Changing a nanobody against a YlxR domain-containing protein

The starting design is a 119-residue nanobody modelled against a YlxR domain-containing protein from Segniliparus rotundus. All structures and binding outcomes here come from computation, and none has been measured.

Target sequence: MNSRFFDRPGPSAPHVPIRTCVGCRQRMPASALLRTAIVRQEASEVLVLDFSRRLGGRGAWVCPKSACVLAAGRKKAFARALRHPGTVDCSAVLDEVAAIEEQTK

Starting nanobody: QVQLVESGGGLVQAGGTLKLSCAASGSISKIESMAWYRQAPGKQRELVASILGDGTMNYADSVKGRFTISKDNAENTLYLRMNSLKPEDTAVYYCKAIVYDDDISELYWGQGTQVTVSS

This is the structural model for those sequences.
């Protein structure tokens, strides 16, 4: 996929950006992925799902599959994608993604 | 600042029903999501159910079909109706909210409410 290729969608269809899942590393439309972001909690920063895509800062994208979240955690891919200087605990994201995955079965 | 206050916990026999409430107050901006989590003694906190800003509801596999999450937007109150309770549902239940405004995103936790299910 050439990221510079300009697609000219039809008048009624907006162009959806392509993102890479940090777990499985597959490229797909952003509409098929979940965004994660860092938010503040008191004096700390935590990784959360950003399903409305309105949380500020850098994002890391992941398939709505537990396997991808686990793979990203093992590879420290969330921290790398978010340029976070420490370890990133993905357990809350894993729990929420597992619940989402169950609903789509 | 947002405050989350849970209520409705207590002691119930297996097979029983409880309804938890979480009232959100303070300077409430846009809500990205709200959720119920629980933590049993000696275990990690786990997601029970969540409700997204668009109304989509998600459940942990262990509670699916028994618990129902809902939200009253007029009162900014989150509910969890728990049916067919089991001893393994015994835990402190916490309300979580992720809120955002312009350039600020914040995560809040409530203080928790104890649910005890006796066999």
């Amino acid at each position: 996929m050439n990221s510079r290729f300009f697609d000219r969608p039809g008048p009624s269809a907006p162009h959806v950006p392509i993102r890479t899942c940090v777990g499985c590393r597959q490229r797909m439309p952003a509409s098929a992925l979940l965004r994660t972001a860092i938010v503040r909690q008191e004096a700390s920063e935590v990784l959360v799902l950003d399903f409305s895509r309105r949380l500020g800062g850098r994002g890391a994208w992941v398939c709505p599959k537990s396997a991808c979240v686990l793979a990203a955690g093992r590879k420290k891919a969330f921290a790398r994608a978010l340029r976070h200087p420490g370890t990133v605990d993905c357990s809350a994201v894993l729990d929420e993604v597992a619940a989402i995955e169950e609903q789509t079965k | 600042q947002v405050q989350l206050v849970e209520s409705g916990g207590g002691l119930v026999q297996a097979g029983g029903t409880l309804k938890l409430s979480c009232a959100a107050s303070g300077s409430i901006s846009k809500i990205e999501s709200m959720a119920w989590y629980r933590q049993a003694p000696g275990k990690q906190r786990e997601l029970v159910a969540s409700i997204l800003g668009d109304g989509t509801m998600n459940y942990a596999d262990s509670v699916k079909g028994r618990f129902t999450i809902s939200k009253d937007n007029a009162e900014n109150t989150l509910y969890l109706r728990m049916n067919s309770l089991k001893p393994e549902d015994t835990a402190v239940y916490y309300c979580k909210a992720i809120v955002y405004d312009d350039d600020i995103s914040e995560l809040y936790w409530g203080q928790g409410t104890q649910v005890t299910v006796s066999s």

Residues are numbered sequentially along each chain, without an antibody numbering scheme. The nanobody's CDR3 runs alongside a target strand, making backbone hydrogen bonds to Arg40. Its CDR1 and CDR2 meet the target loop around Phe51 and Ser52. CDR2 and the framework also lean on a target helix, where nanobody Lys96 forms a salt bridge with target Glu96. Every change is made to the best nanobody so far, called the template.

1. Ser105Arg + Leu107Ile changes two CDR3 residues that both rest on target Val39 and hydrogen-bond, backbone to backbone, with target Arg40. The design scores below the template and has no reliable placement on the target. A long charged side chain or a β-branched one might disturb the strand pairing, but their effects cannot be separated.

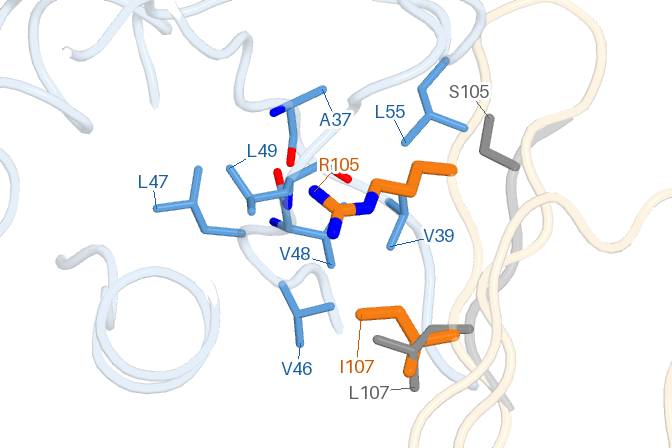
Ser105Arg + Leu107Ile near target Val39, Val46 and Leu55, with old side chains gray, new ones orange and target residues blue. Each close-up shows one of several predicted models, with close polar atoms joined by dashes; the text goes by what most predictions agree on, which may be fewer bonds.

2. Glu32Tyr + Ser105Asp alters Ser105 along with CDR1's Glu32, which hydrogen-bonds to target Phe51 and Ser52 while lying near the like-charged target Asp50. The pair is predicted to weaken binding, and the docking becomes uncertain. Losing the glutamate's hydrogen bonds may outweigh any relief from repulsion, though Asp105 could equally be responsible.

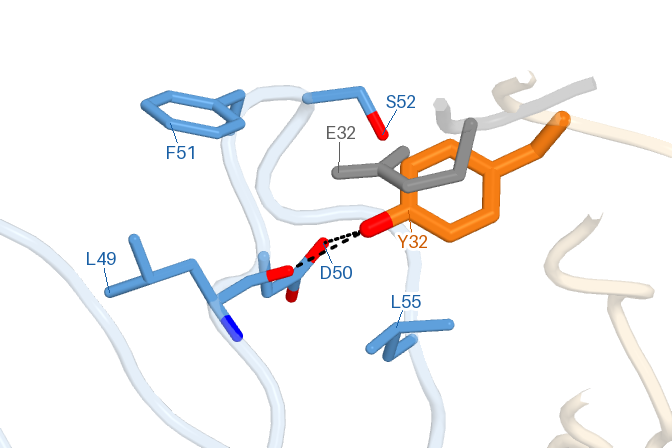
Glu32Tyr beside target Asp50, Phe51 and Ser52.

3. Ile98Met replaces a CDR3 side chain lying against target Val48 and Leu55. The result is a poorer predicted binder with no dependable pose. Methionine is also hydrophobic, so this patch may need isoleucine's compact, branched shape as well.

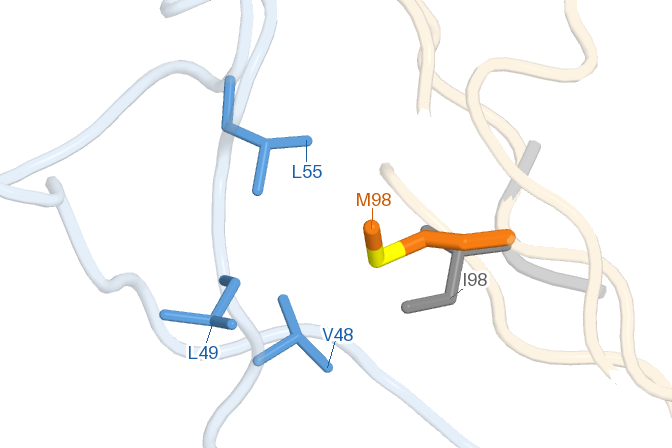
Ile98Met with target Val48, Leu49 and Leu55.

4. Ser33Arg + Gly53Arg changes a CDR1 and a CDR2 residue, neither in steady contact with the target. This design scores below the template, and its position is unresolved. The original contacts offer no explanation, although two large positive side chains could crowd the loops.

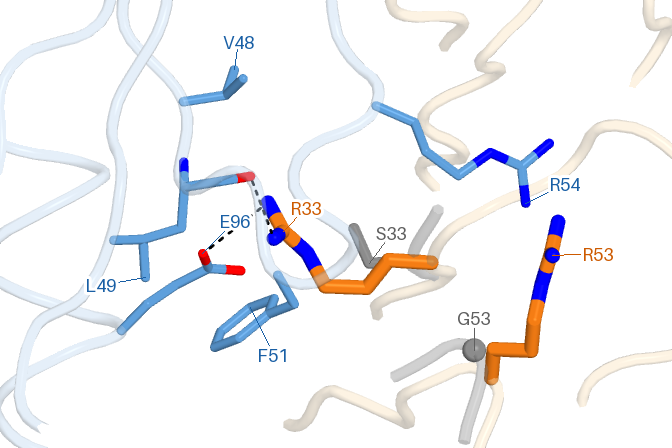
Ser33Arg + Gly53Arg near target Phe51, Arg54 and Glu96.

5. Leu107Pro replaces the leucine that touches target Val39 and Gln41 and pairs with the backbone of target Arg40. It is predicted to impair binding, leaving no convincing complex. Proline lacks both a backbone NH and leucine's reach, so pairing and packing probably suffer together.

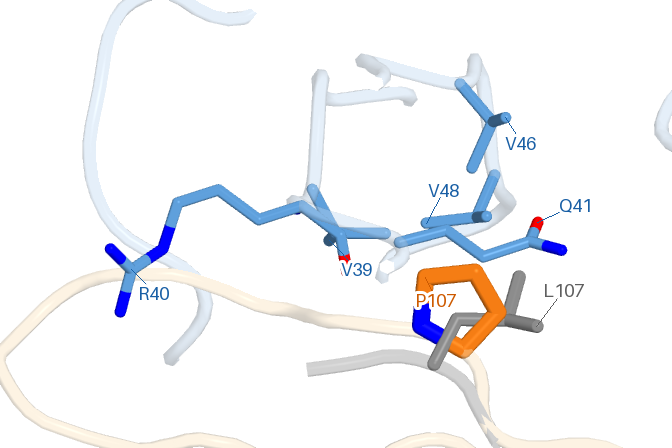
Leu107Pro beside target Val39, Arg40 and Gln41.

6. Ser33Glu + Leu52Val changes the non-contacting Ser33 and CDR2's Leu52, which rests on target Phe51. The design is a poorer predicted binder and finds no settled pose. Valine may be too short to reach the ring, or the new charge may be unwelcome.

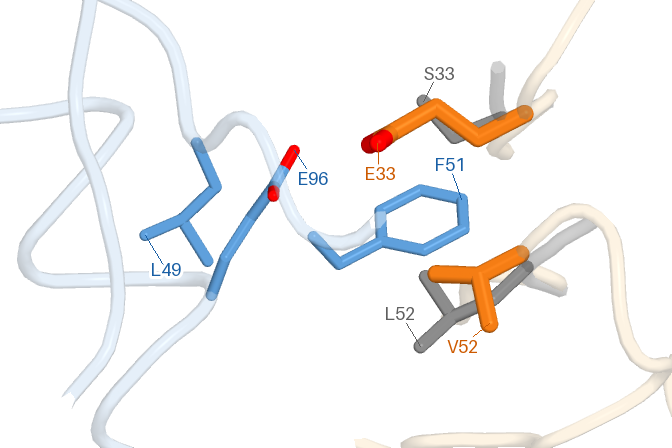
Ser33Glu + Leu52Val near target Leu49, Phe51 and Glu96.

7. Glu32Asp + Ser105Ile revisits the residues that hydrogen-bond to target Ser52 and Arg40, respectively. It scores below the template, without a trustworthy placement. Aspartate keeps the charge but may fall short of the target loop, though isoleucine at the strand is just as plausible a cause.

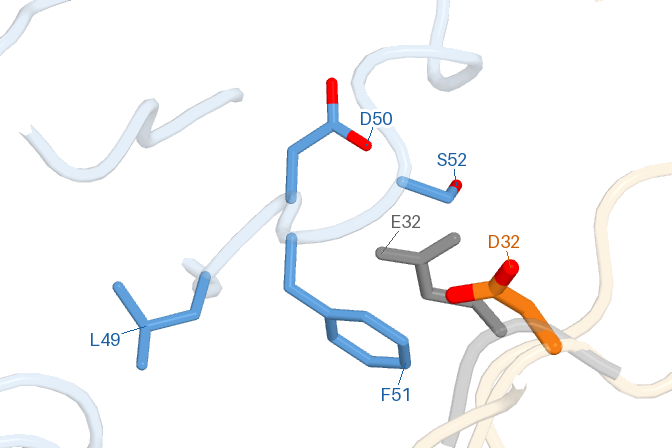
Glu32Asp beside target Asp50, Phe51 and Ser52.

8. Leu52Tyr + Gly53Ile changes the leucine on target Phe51 and its neighbouring glycine, which has no steady contact. The pair is predicted to improve binding and becomes the template. Tyr52 lies against target Leu49 and Phe51 and hydrogen-bonds to target Glu96, while Ile53 reaches target Ser52. Nanobody Lys64 loses a hydrogen bond to the backbone of target Glu102. Tyrosine plausibly suits a hydrophobic patch bordered by an acid, but neither change can be credited alone.

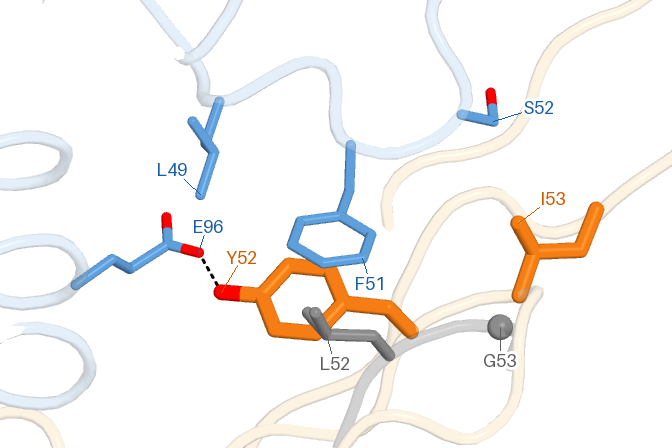
Leu52Tyr + Gly53Ile with target Leu49, Phe51, Ser52 and Glu96.

9. Ser105Tyr + Leu107Trp enlarges the two strand-pairing residues. In this template both touch target Val39, with Ser105 also meeting target Leu55, and Leu107 meeting target Gln41 and Val46. The design scores far below the template and cannot be placed with confidence. One or both rings may be too bulky for the backbones to stay close.

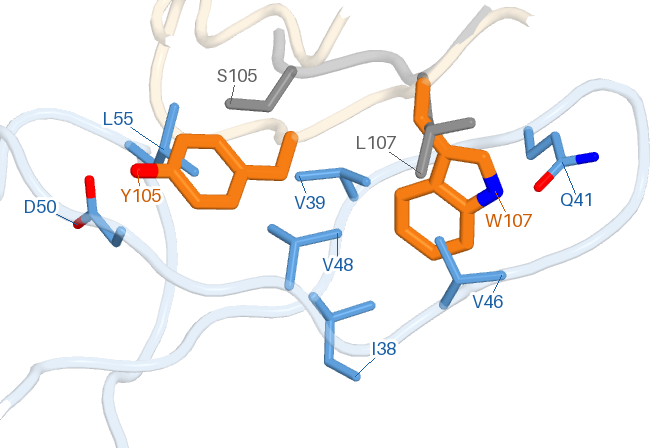
Ser105Tyr + Leu107Trp near target Val39, Gln41, Val46 and Leu55.

10. Ile98Glu puts an acid in place of the isoleucine on target Val48 and Leu55. It is predicted to weaken binding greatly, and no reliable pose emerges. Glutamate lacks isoleucine's shape, and burying its charge against these nonpolar side chains is probably costly.

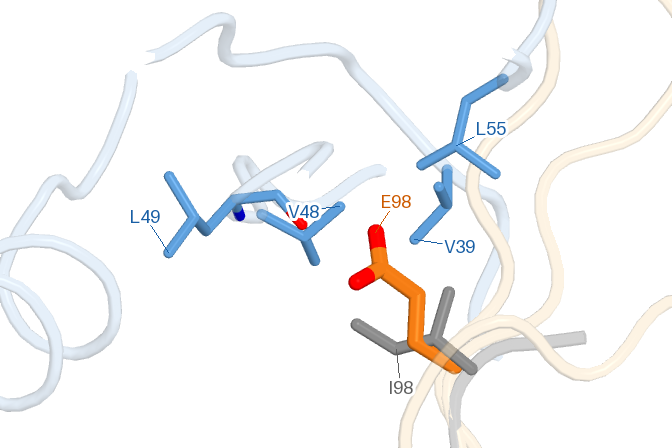
Ile98Glu with target Val39, Val48 and Leu55.

11. Lys30Arg + Tyr59Trp changes a CDR1 lysine near the like-charged target Arg54 and a CDR2 tyrosine that only grazes target Ala99 and Gln103. The design scores about level with the template and is not carried forward. Trp59 now rests on target Gln103, while Arg30 keeps the same unfavorable neighbour. Elsewhere, nanobody Glu106 gains packing on target Arg40 and nanobody Glu32 loses it on target Phe51, so small effects may cancel.

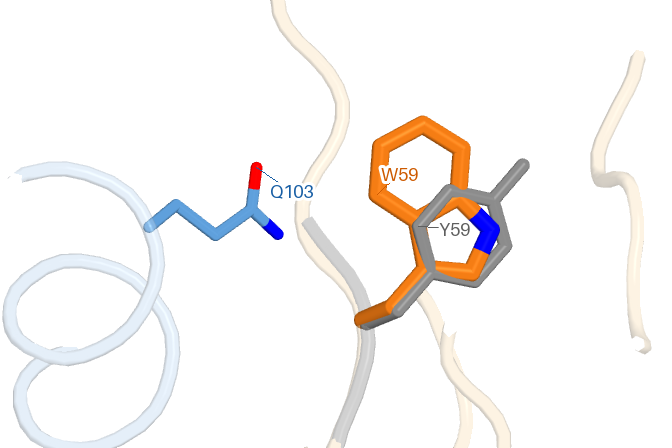
Tyr59Trp beside target Gln103.

12. Asn58Glu replaces a CDR2 residue sitting against Ala99 and Ile100 of the target helix. The change is predicted to impair binding. The nanobody shifts, leaving Glu58 without a steady partner. Its Tyr37 gains a hydrogen bond to target Glu96, but its Glu32 loses one to the backbone of target Phe51. A charge probably fits poorly on this nonpolar part of an acidic helix.

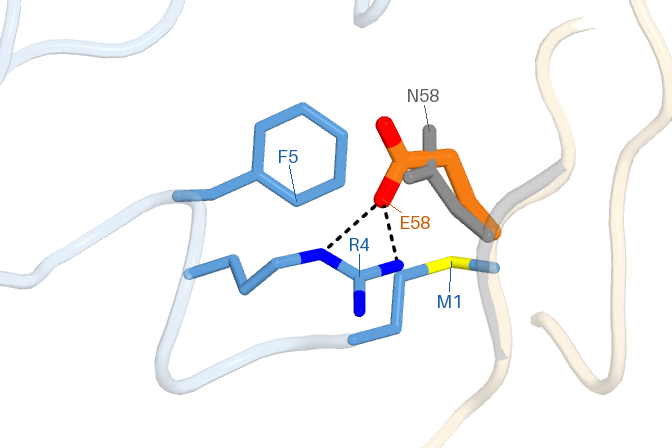
Asn58Glu with target Met1, Arg4 and Phe5.

13. Ser105Asn modestly enlarges the serine that touches target Val39 and Leu55 and pairs with target Arg40. This design is a poorer predicted binder. Asn105 keeps all those contacts and adds a hydrogen bond to the backbone of target Gly56, while nanobody Asp54 loses its contact with target Phe51. The contacts do not clearly explain the drop, and an extra hydrogen bond evidently guarantees no gain.

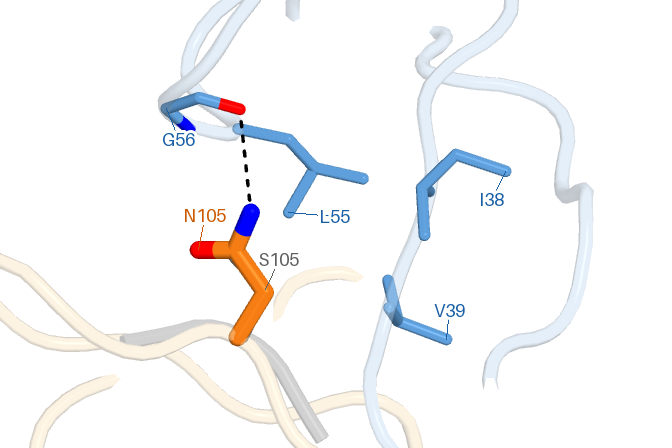
Ser105Asn with target Val39, Leu55 and Gly56.

14. Ile98Phe brings an aromatic ring to the position covering target Val48 and Leu55. It scores far below the template, with no credible docking. Together with methionine and glutamate, this suggests a close-fitting site where shape matters as well as hydrophobicity.

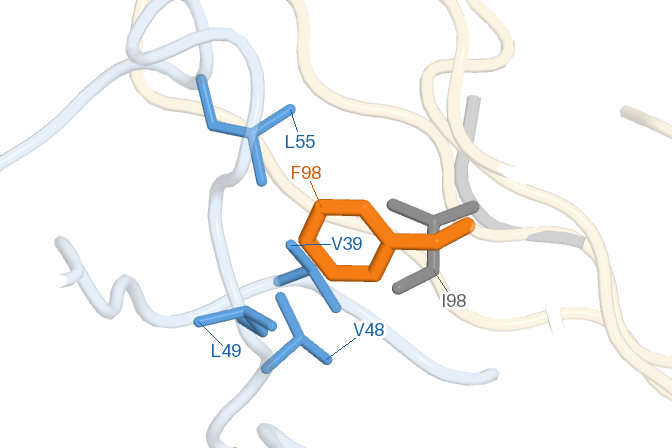
Ile98Phe with target Val39, Val48 and Leu55.

15. Asn58Phe brings an aromatic ring to the position touching target Ala99 and Ile100. It is predicted to strengthen binding greatly and becomes the template. Phe58 keeps both contacts and extends to target Phe51 and Gln103. The nanobody's Tyr59 backbone gains a hydrogen bond to target Gln103 and its Ile53 meets target Arg54, although its Glu32 and Asp54 no longer pack on target Phe51. The ring probably fills a nonpolar space between the target's loop and helix, which would also explain glutamate's poor showing.

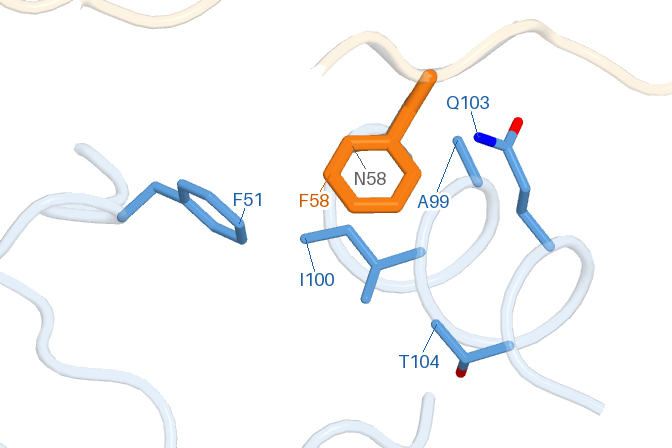
Asn58Phe among target Phe51, Ala99, Ile100 and Gln103.

16. Leu107Gly removes the side chain lying on target Val39, Gln41 and Val46. The design is a far poorer predicted binder, and its pose is uncertain. Glycine can still make backbone hydrogen bonds, so lost packing and added flexibility are the likely causes.

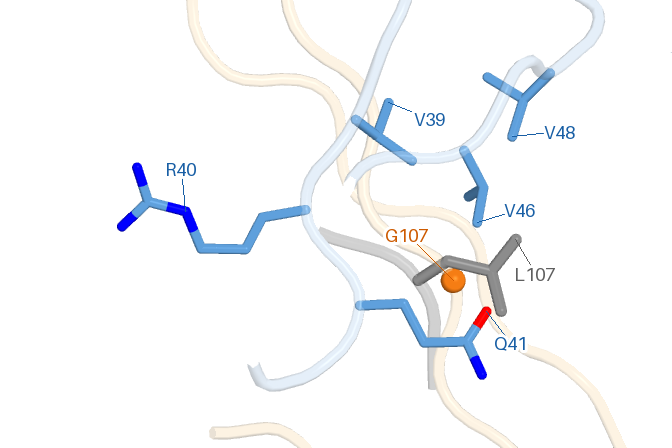
Leu107Gly beside target Val39, Arg40, Gln41 and Val46.

Design 15 is the best overall, carrying Leu52Tyr + Gly53Ile + Asn58Phe. It is a far better predicted binder than the starting design, with a confidently modelled interface.

Final nanobody: QVQLVESGGGLVQAGGTLKLSCAASGSISKIESMAWYRQAPGKQRELVASIYIDGTMFYADSVKGRFTISKDNAENTLYLRMNSLKPEDTAVYYCKAIVYDDDISELYWGQGTQVTVSS

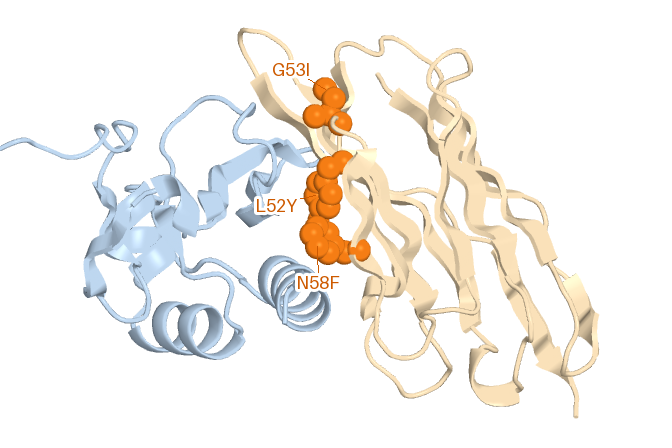
The final complex, with the target pale blue, the nanobody pale orange and the side chains that differ from the start as orange spheres.

For this target, the predictions favor aromatic CDR2 side chains around target Phe51. The clearest case is nanobody Phe58, which links that ring to target Ala99, Ile100 and Gln103. Nanobody Tyr52, which also hydrogen-bonds to target Glu96, is favored together with Ile53.

In CDR3, they favor keeping the branched hydrophobic Ile98 on target Val48 and Leu55, and the small Ser105 and aliphatic Leu107 along the strand at target Arg40. The best design also retains nanobody Glu32 at target Ser52, changed only in paired designs, and the untested Lys96 salt bridge and Tyr100 contacts with target Arg54 and Leu55.

The predictions argue against an acid at nanobody position 58 or 98, methionine or phenylalanine at 98, and proline or glycine at 107. With less certainty, they also disfavor larger residues at 105, where only asparagine was tried alone.